Redesigning a minibinder against the iron donor protein CyaY

The starting design is a 73-residue minibinder that rests helix 1, helix 3 and its C-terminal loop on the strands and adjoining loops of its target, CyaY.

Target sequence: MLRRRLSGSSVSMTNQEYLHLADACLDRVANWLEGLDPEEVDYSTTDGMVSLDFPDGKKFVLNRQSGNSQMWLAAGVRAWHYNWSPESQAWLDDKDQHELYARIAEVVGEKIGRTVTL

Starting binder: NLSGRKITEAQRRELRYNFISLEVLLRDKHPKPSIIKRLEKIKRAFESPYLIFNEYAAAKKEIVYLFRKYSNR

Predicted complex (target, then binder):
Amino acid sequence: MLRRRLSGSSVSMTNQEYLHLADACLDRVANWLEGLDPEEVDYSTTDGMVSLDFPDGKKFVLNRQSGNSQMWLAAGVRAWHYNWSPESQAWLDDKDQHELYARIAEVVGEKIGRTVTL
Amino acid sequence: NLSGRKITEAQRRELRYNFISLEVLLRDKHPKPSIIKRLEKIKRAFESPYLIFNEYAAAKKEIVYLFRKYSNR
């Protein structure tokens, strides 16, 4: 598909812009997890990934996918792929456009048995 | 042409962490033996000290494909 650039329209995100946004996303989620009870959900971070660890031995993972300029969330048997939307200033699922942080709070809340917000 | 260059340690770490995400996704899906063999091949690739860029790109493409296939959506 030919991409057309118009005056005042959006431009493709550079890799540097993507990495900045992706790392800010990982940092925000890690900071949020630090405020939760580690006996309910603990976490670890590495370059490009936040792993959530639950008492039953299950894990959720949020990671960069630089190849597609996406963020990936794996939670149990489900996974989602998020594109950055400059219009919404949010990470939106590439199929149904739900918002990433709302989904993380939903799946973590379901897992630990109480409502949490990000 | 970068096809014959060794990858950086940053690229190796990225491949490893993308693989971990895929492994977490597949853990409870009981994938067929053929899928298990593909996972083992990807793992051997990023564990090799001699991985070159073309092999890295192929492994990354394979991870993306499998992750999307098994996203349960």

Helix 1 runs from target D47 past M49, N63 and V61 to K58. Helix 3 sets V64 and F67 against target W72, and the tail lies along target A79 to H81. Nothing here comes from an assay: all structures and effects on binding are model predictions. Each mutant is made from, and compared with, the best design so far, called the reference.

1. What does S71N do to the tail, where the serine pairs backbones with target A79 and hydrogen-bonds to target H81? The modelled interface deteriorates sharply. No reliable pose emerges, but a larger side chain may not fit so near the target's strand.

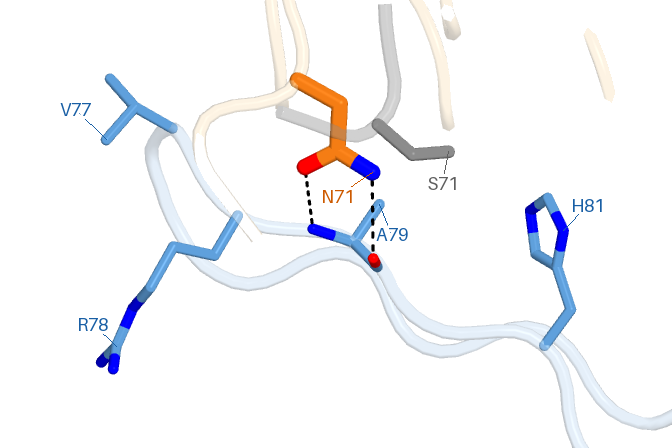
S71N, with the old side chain gray, the new one orange, and target V77, R78, A79 and H81 blue. These views use one predicted model apiece and draw its polar contacts as dashes; the text follows the consensus of the predictions, so the two can differ.

2. Binder Y17 lies against target T46, D47 and M49, so how does Y17K fare? It is a much poorer predicted binder, with no dependable placement. Despite the acidic D47 nearby, a long, charged side chain may suit the surface around M49 badly.

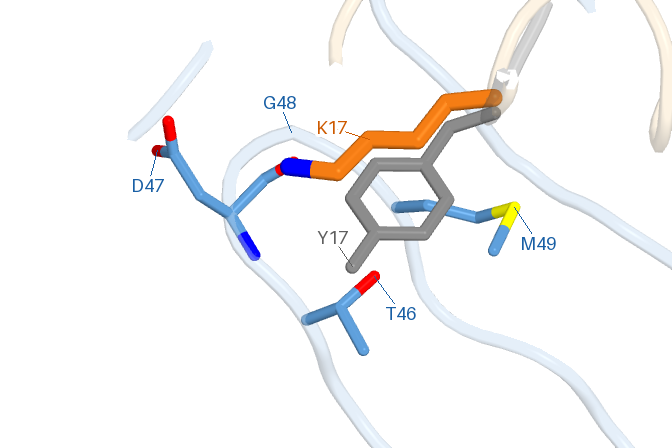
Y17K beside target T46, D47, G48 and M49.

3. What follows from L25N with N72G, given that the leucine rests on target R78 and A79 and the asparagine grazes target V77 and R78? The mutant is inferior by the score. The binder shifts, with N25 hydrogen-bonding to target H81 and G72 making no lasting contact. Lost nonpolar packing is a plausible cause, though neither change is isolated.

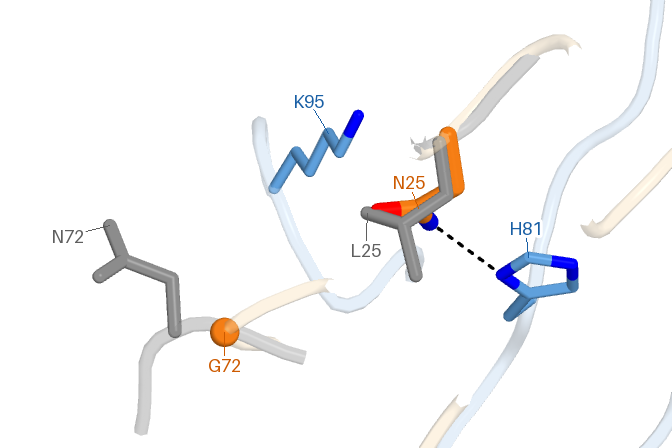
L25N and N72G near target H81 and K95, with the old binder overlaid on the new pose.

4. How does K29M affect a position that touches target V77 and hydrogen-bonds to its backbone? The modelled interface deteriorates. Methionine still touches V77, but its side chain cannot donate that bond, which probably matters. Binder R27 and R73 also lose contacts.

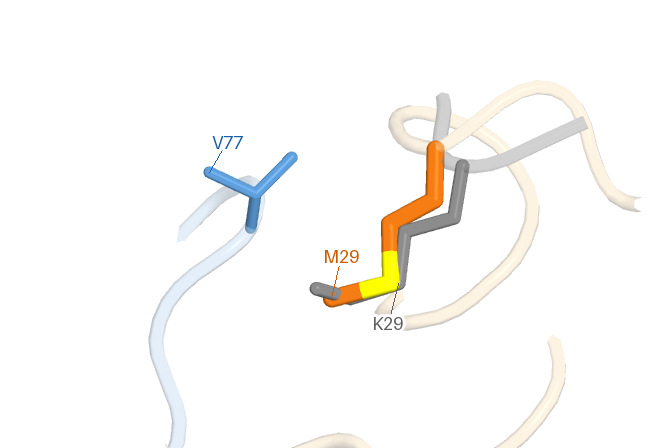
K29M beside target V77.

5. What if L25F, over target R78 and A79, is combined with S71F, next to target A79 and H81? Predicted binding is far poorer, and the pose is uncertain. The rings may crowd the area around A79, with either or both responsible.

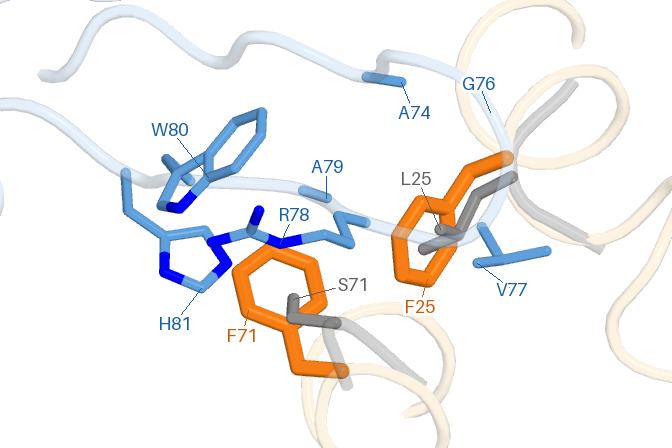
L25F and S71F overlaid on the earlier pose, near target A74 and G76 to H81.

6. Binder S21 hydrogen-bonds to target N63, while binder R73 lies on target W80 and K95 and pairs with target D93; what do S21T and R73T do? Together they are inferior by the score. T21 keeps its bond and adds packing on target V61, but T73 disengages and binder S71 loses its backbone pairing. A loosened tail is the likelier explanation.

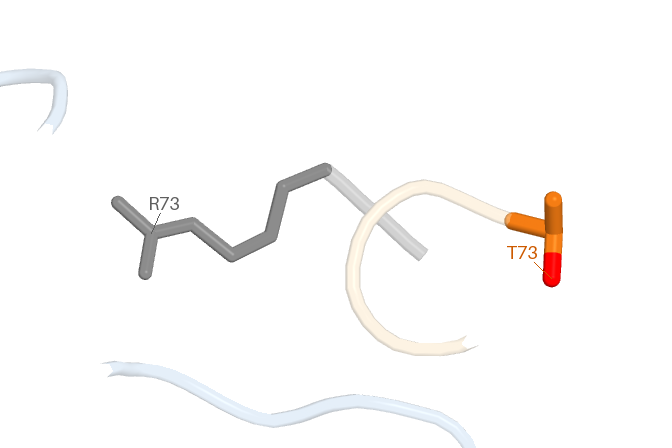
R73T, with the old binder overlaid on the new pose and no target residue close enough to draw.

7. What comes of S21E alone, replacing the serine bonded to target N63? The modelled interface deteriorates greatly, leaving no trustworthy pose. Burying a longer, charged side chain here is probably costly.

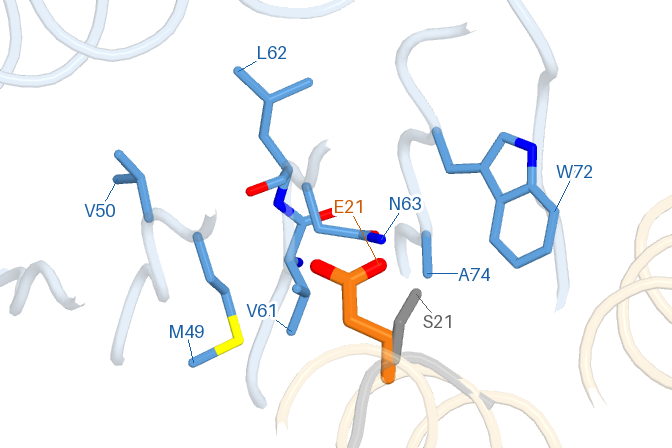
S21E overlaid on the earlier pose, among target M49, V61, N63 and W72.

8. How do S21A and S71D fare, replacing the hydroxyls that bond to target N63 and H81 respectively? They give a far poorer predicted binder that cannot be placed reliably. Alanine's side chain cannot hydrogen-bond, and aspartate adds size and charge, so either could contribute.

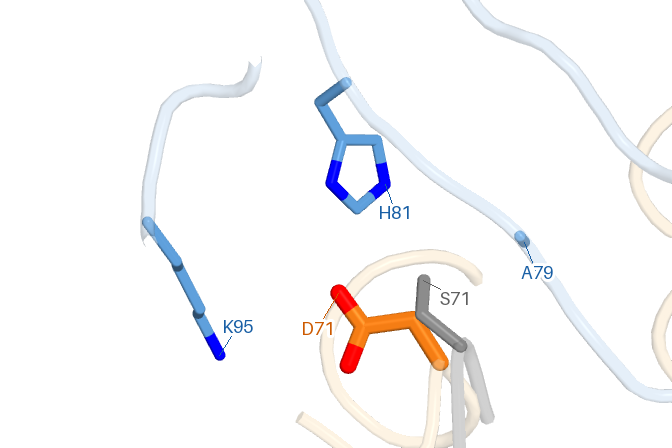
S71D near target A79, H81 and K95.

9. What about K60N with R68A, where the lysine skims target Q65 and G67, and the arginine bonds to target Q70 and forms a salt bridge with target D94? This mutant is inferior to the reference by the score. N60 and A68 hardly reach the target, and binder S71 loses its bond to target H81, although binder E14 and I63 gain contacts. Lost reach at position 68 may be the main cost.

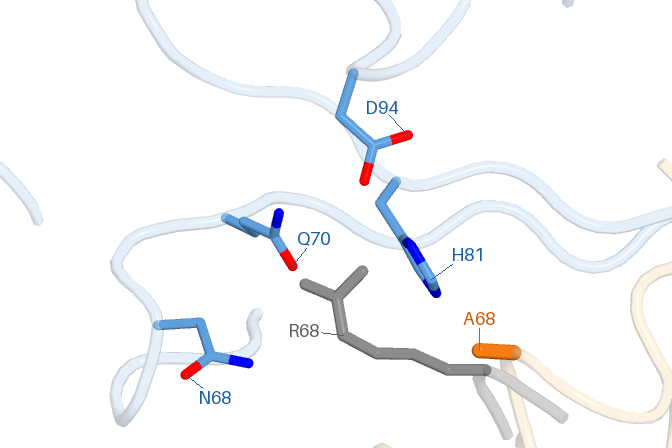
R68A near target N68, Q70, H81 and D94.

10. What happens when E14D, at a glancing contact with target S66, joins S71D, at the contact with target A79 and H81? The modelled interface deteriorates severely, with no credible pose. Suspicion falls on S71D, shared with mutant 8, though it is not tested alone.

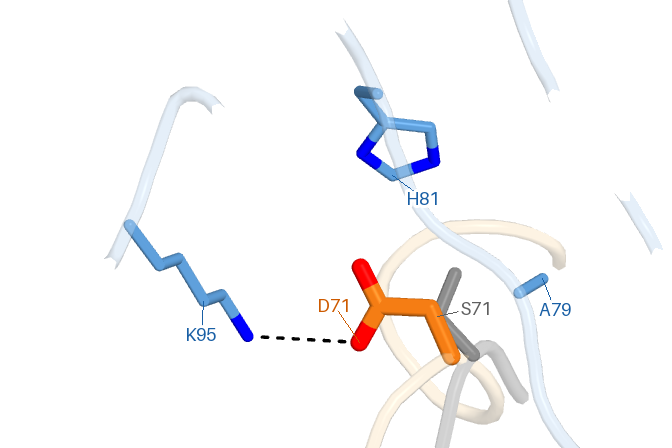
S71D beside target A79, H81 and K95.

11. Binder D28 forms a salt bridge with target K58, and binder K60 brushes target Q65 and G67; what is the effect of D28E with K60M? The modelled interface improves, and both changes enter the reference. E28 keeps the bridge and now lies against target K58, G76 and V77, while M60 stays peripheral. Binder N18 also switches its hydrogen bond from target N63 to Q65. Glutamate's extra reach is a likely reason, but the credit belongs to the pair.

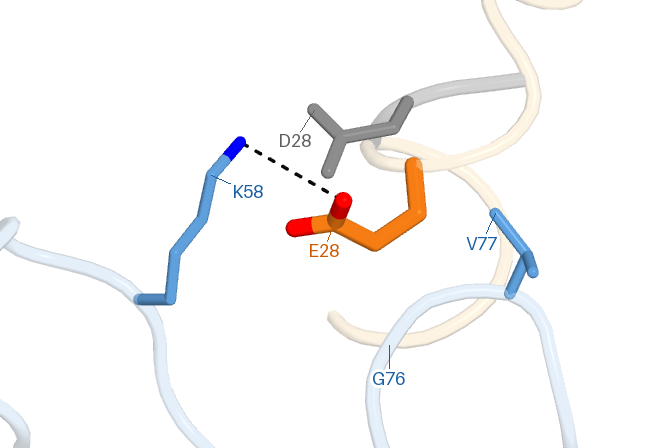
D28E with target K58, G76 and V77.

12. How does S71F behave alone, in place of the serine bonded to target A79 and H81? It is far inferior by the score, and its placement is unresolved. The ring needs no help from L25F to do harm, consistent with a cramped site.

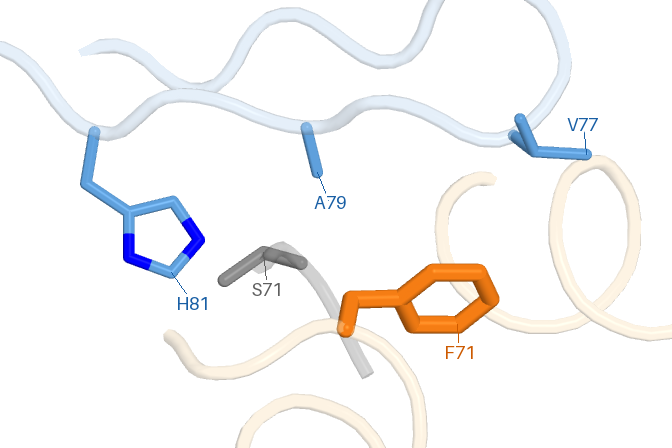
S71F near target V77, A79 and H81.

13. What does Y17N do, now that the tyrosine covers target D47 to M49, N63 and R64, and hydrogen-bonds to R64? It yields a better predicted binder and is carried forward. N17 bonds to the backbone of target D47 and still touches target M49, while binder N18 gains a bond to the backbone of target R64. The ring is thus dispensable, and a compact, neutral amide seems to fit where lysine does not.

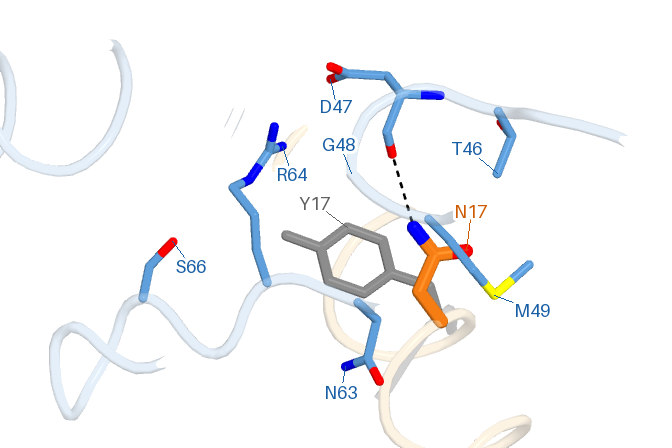
Y17N among target D47, G48, M49, N63 and R64.

14. Binder V64 contacts target Q65 and W72, and binder S71 contacts target A79 and H81; where do V64L and S71Q lead? The modelled interface deteriorates markedly. L64 retains only W72, and Q71 bonds to the A79 backbone but loses H81. Binder F67 and R68 also let go of target A74 and Q70 respectively, suggesting that added bulk at either site unsettles helix 3.

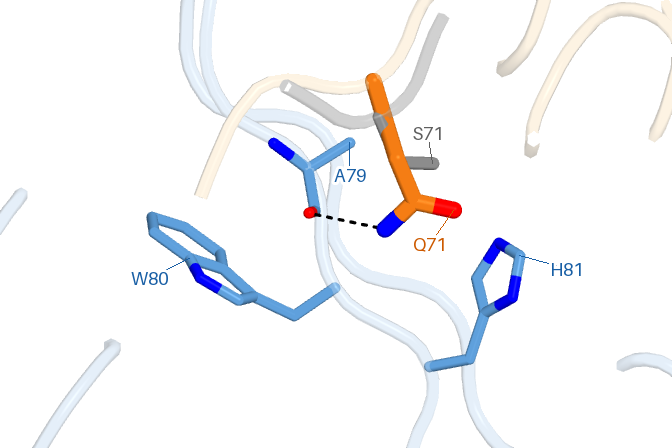
S71Q beside target A79, W80 and H81.

15. What results from S21Q with R68K, when the serine meets target V61 and N63, and the arginine meets target Q70, H81 and D94? The mutant is a poorer predicted binder. Q21 keeps the N63 bond and adds bonds to the backbones of target V61 and W72, but K68 makes only faint contact, and binder E14 releases target S66. The losses apparently outweigh the gains, though each change's share is unknown.

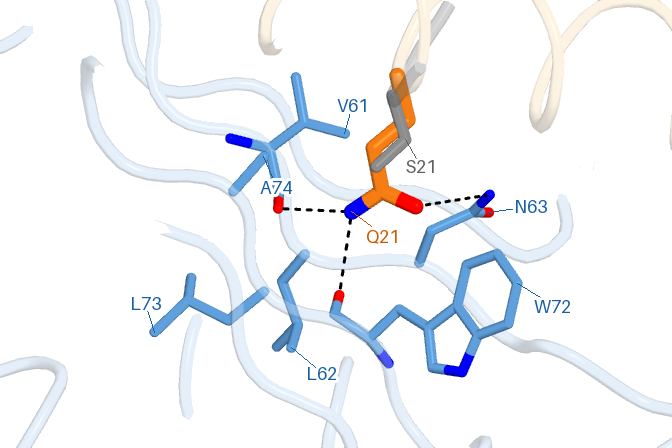
S21Q among target V61, N63, W72 and A74.

16. How does I63V, at a contact with target W72, combine with R68Y, at the contacts with target Q70, H81 and D94? The pair is superior by the score and joins the reference. Y68 keeps the Q70 bond and the H81 packing without the D94 salt bridge, and V63 scarcely reaches W72. The contacts alone do not explain the gain, though a rigid ring may hold its partners at less entropic cost than arginine.

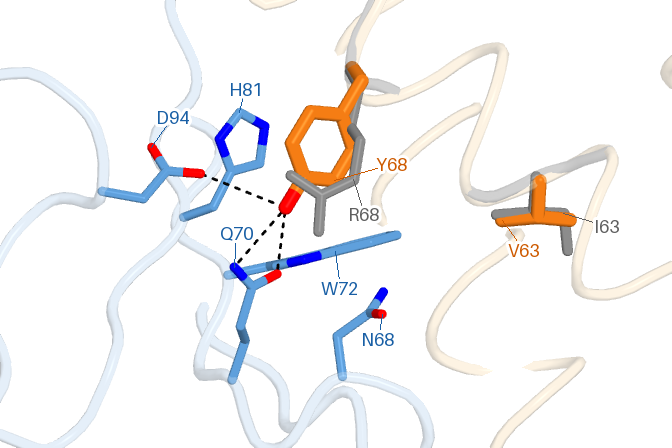
I63V and R68Y near target N68, Q70, W72, H81 and D94.

The best design overall is mutant 16, carrying Y17N, D28E, K60M, I63V and R68Y. It is a far better predicted binder than the start, with a confidently modelled interface.

Final binder: NLSGRKITEAQRRELRNNFISLEVLLREKHPKPSIIKRLEKIKRAFESPYLIFNEYAAAMKEVVYLFYKYSNR

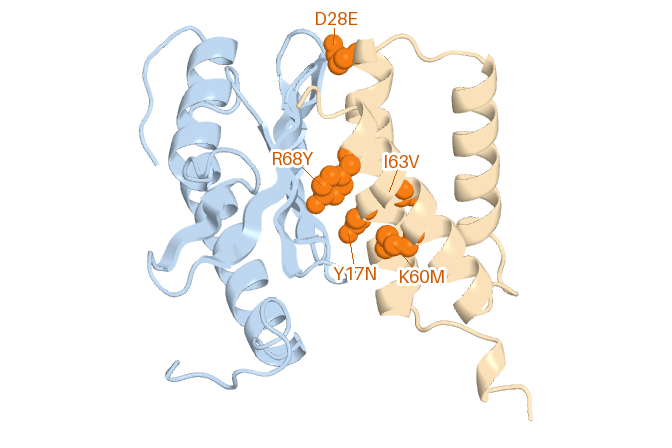
The final complex, with the target pale blue, the binder pale orange and the changed side chains as orange spheres.

On helix 1, the predictions favor a compact neutral amide at binder position 17 for the backbone of target D47, and a small hydroxyl at 21 for target N63. They also favor leucine at 25 over target V77 to A79, glutamate at 28 for target K58, and a hydrogen-bond donor such as lysine at 29 for the backbone of target V77. Binder R13, N18, I20, V24 and F67 carry contacts too, but are never varied.

On helix 3 and the tail, the favored design has valine at 64 on target W72, tyrosine at 68 reaching target Q70 and H81, and arginine at 73 toward target D93 and D94. These preferences, like those at 25 and 28, rest on paired changes. The clearest is for serine at 71, since every mutant that replaces it is a far poorer predicted binder. The predictions argue against anything larger there, against lysine at 17 or glutamate at 21, and against giving up the hydrogen bond at 29.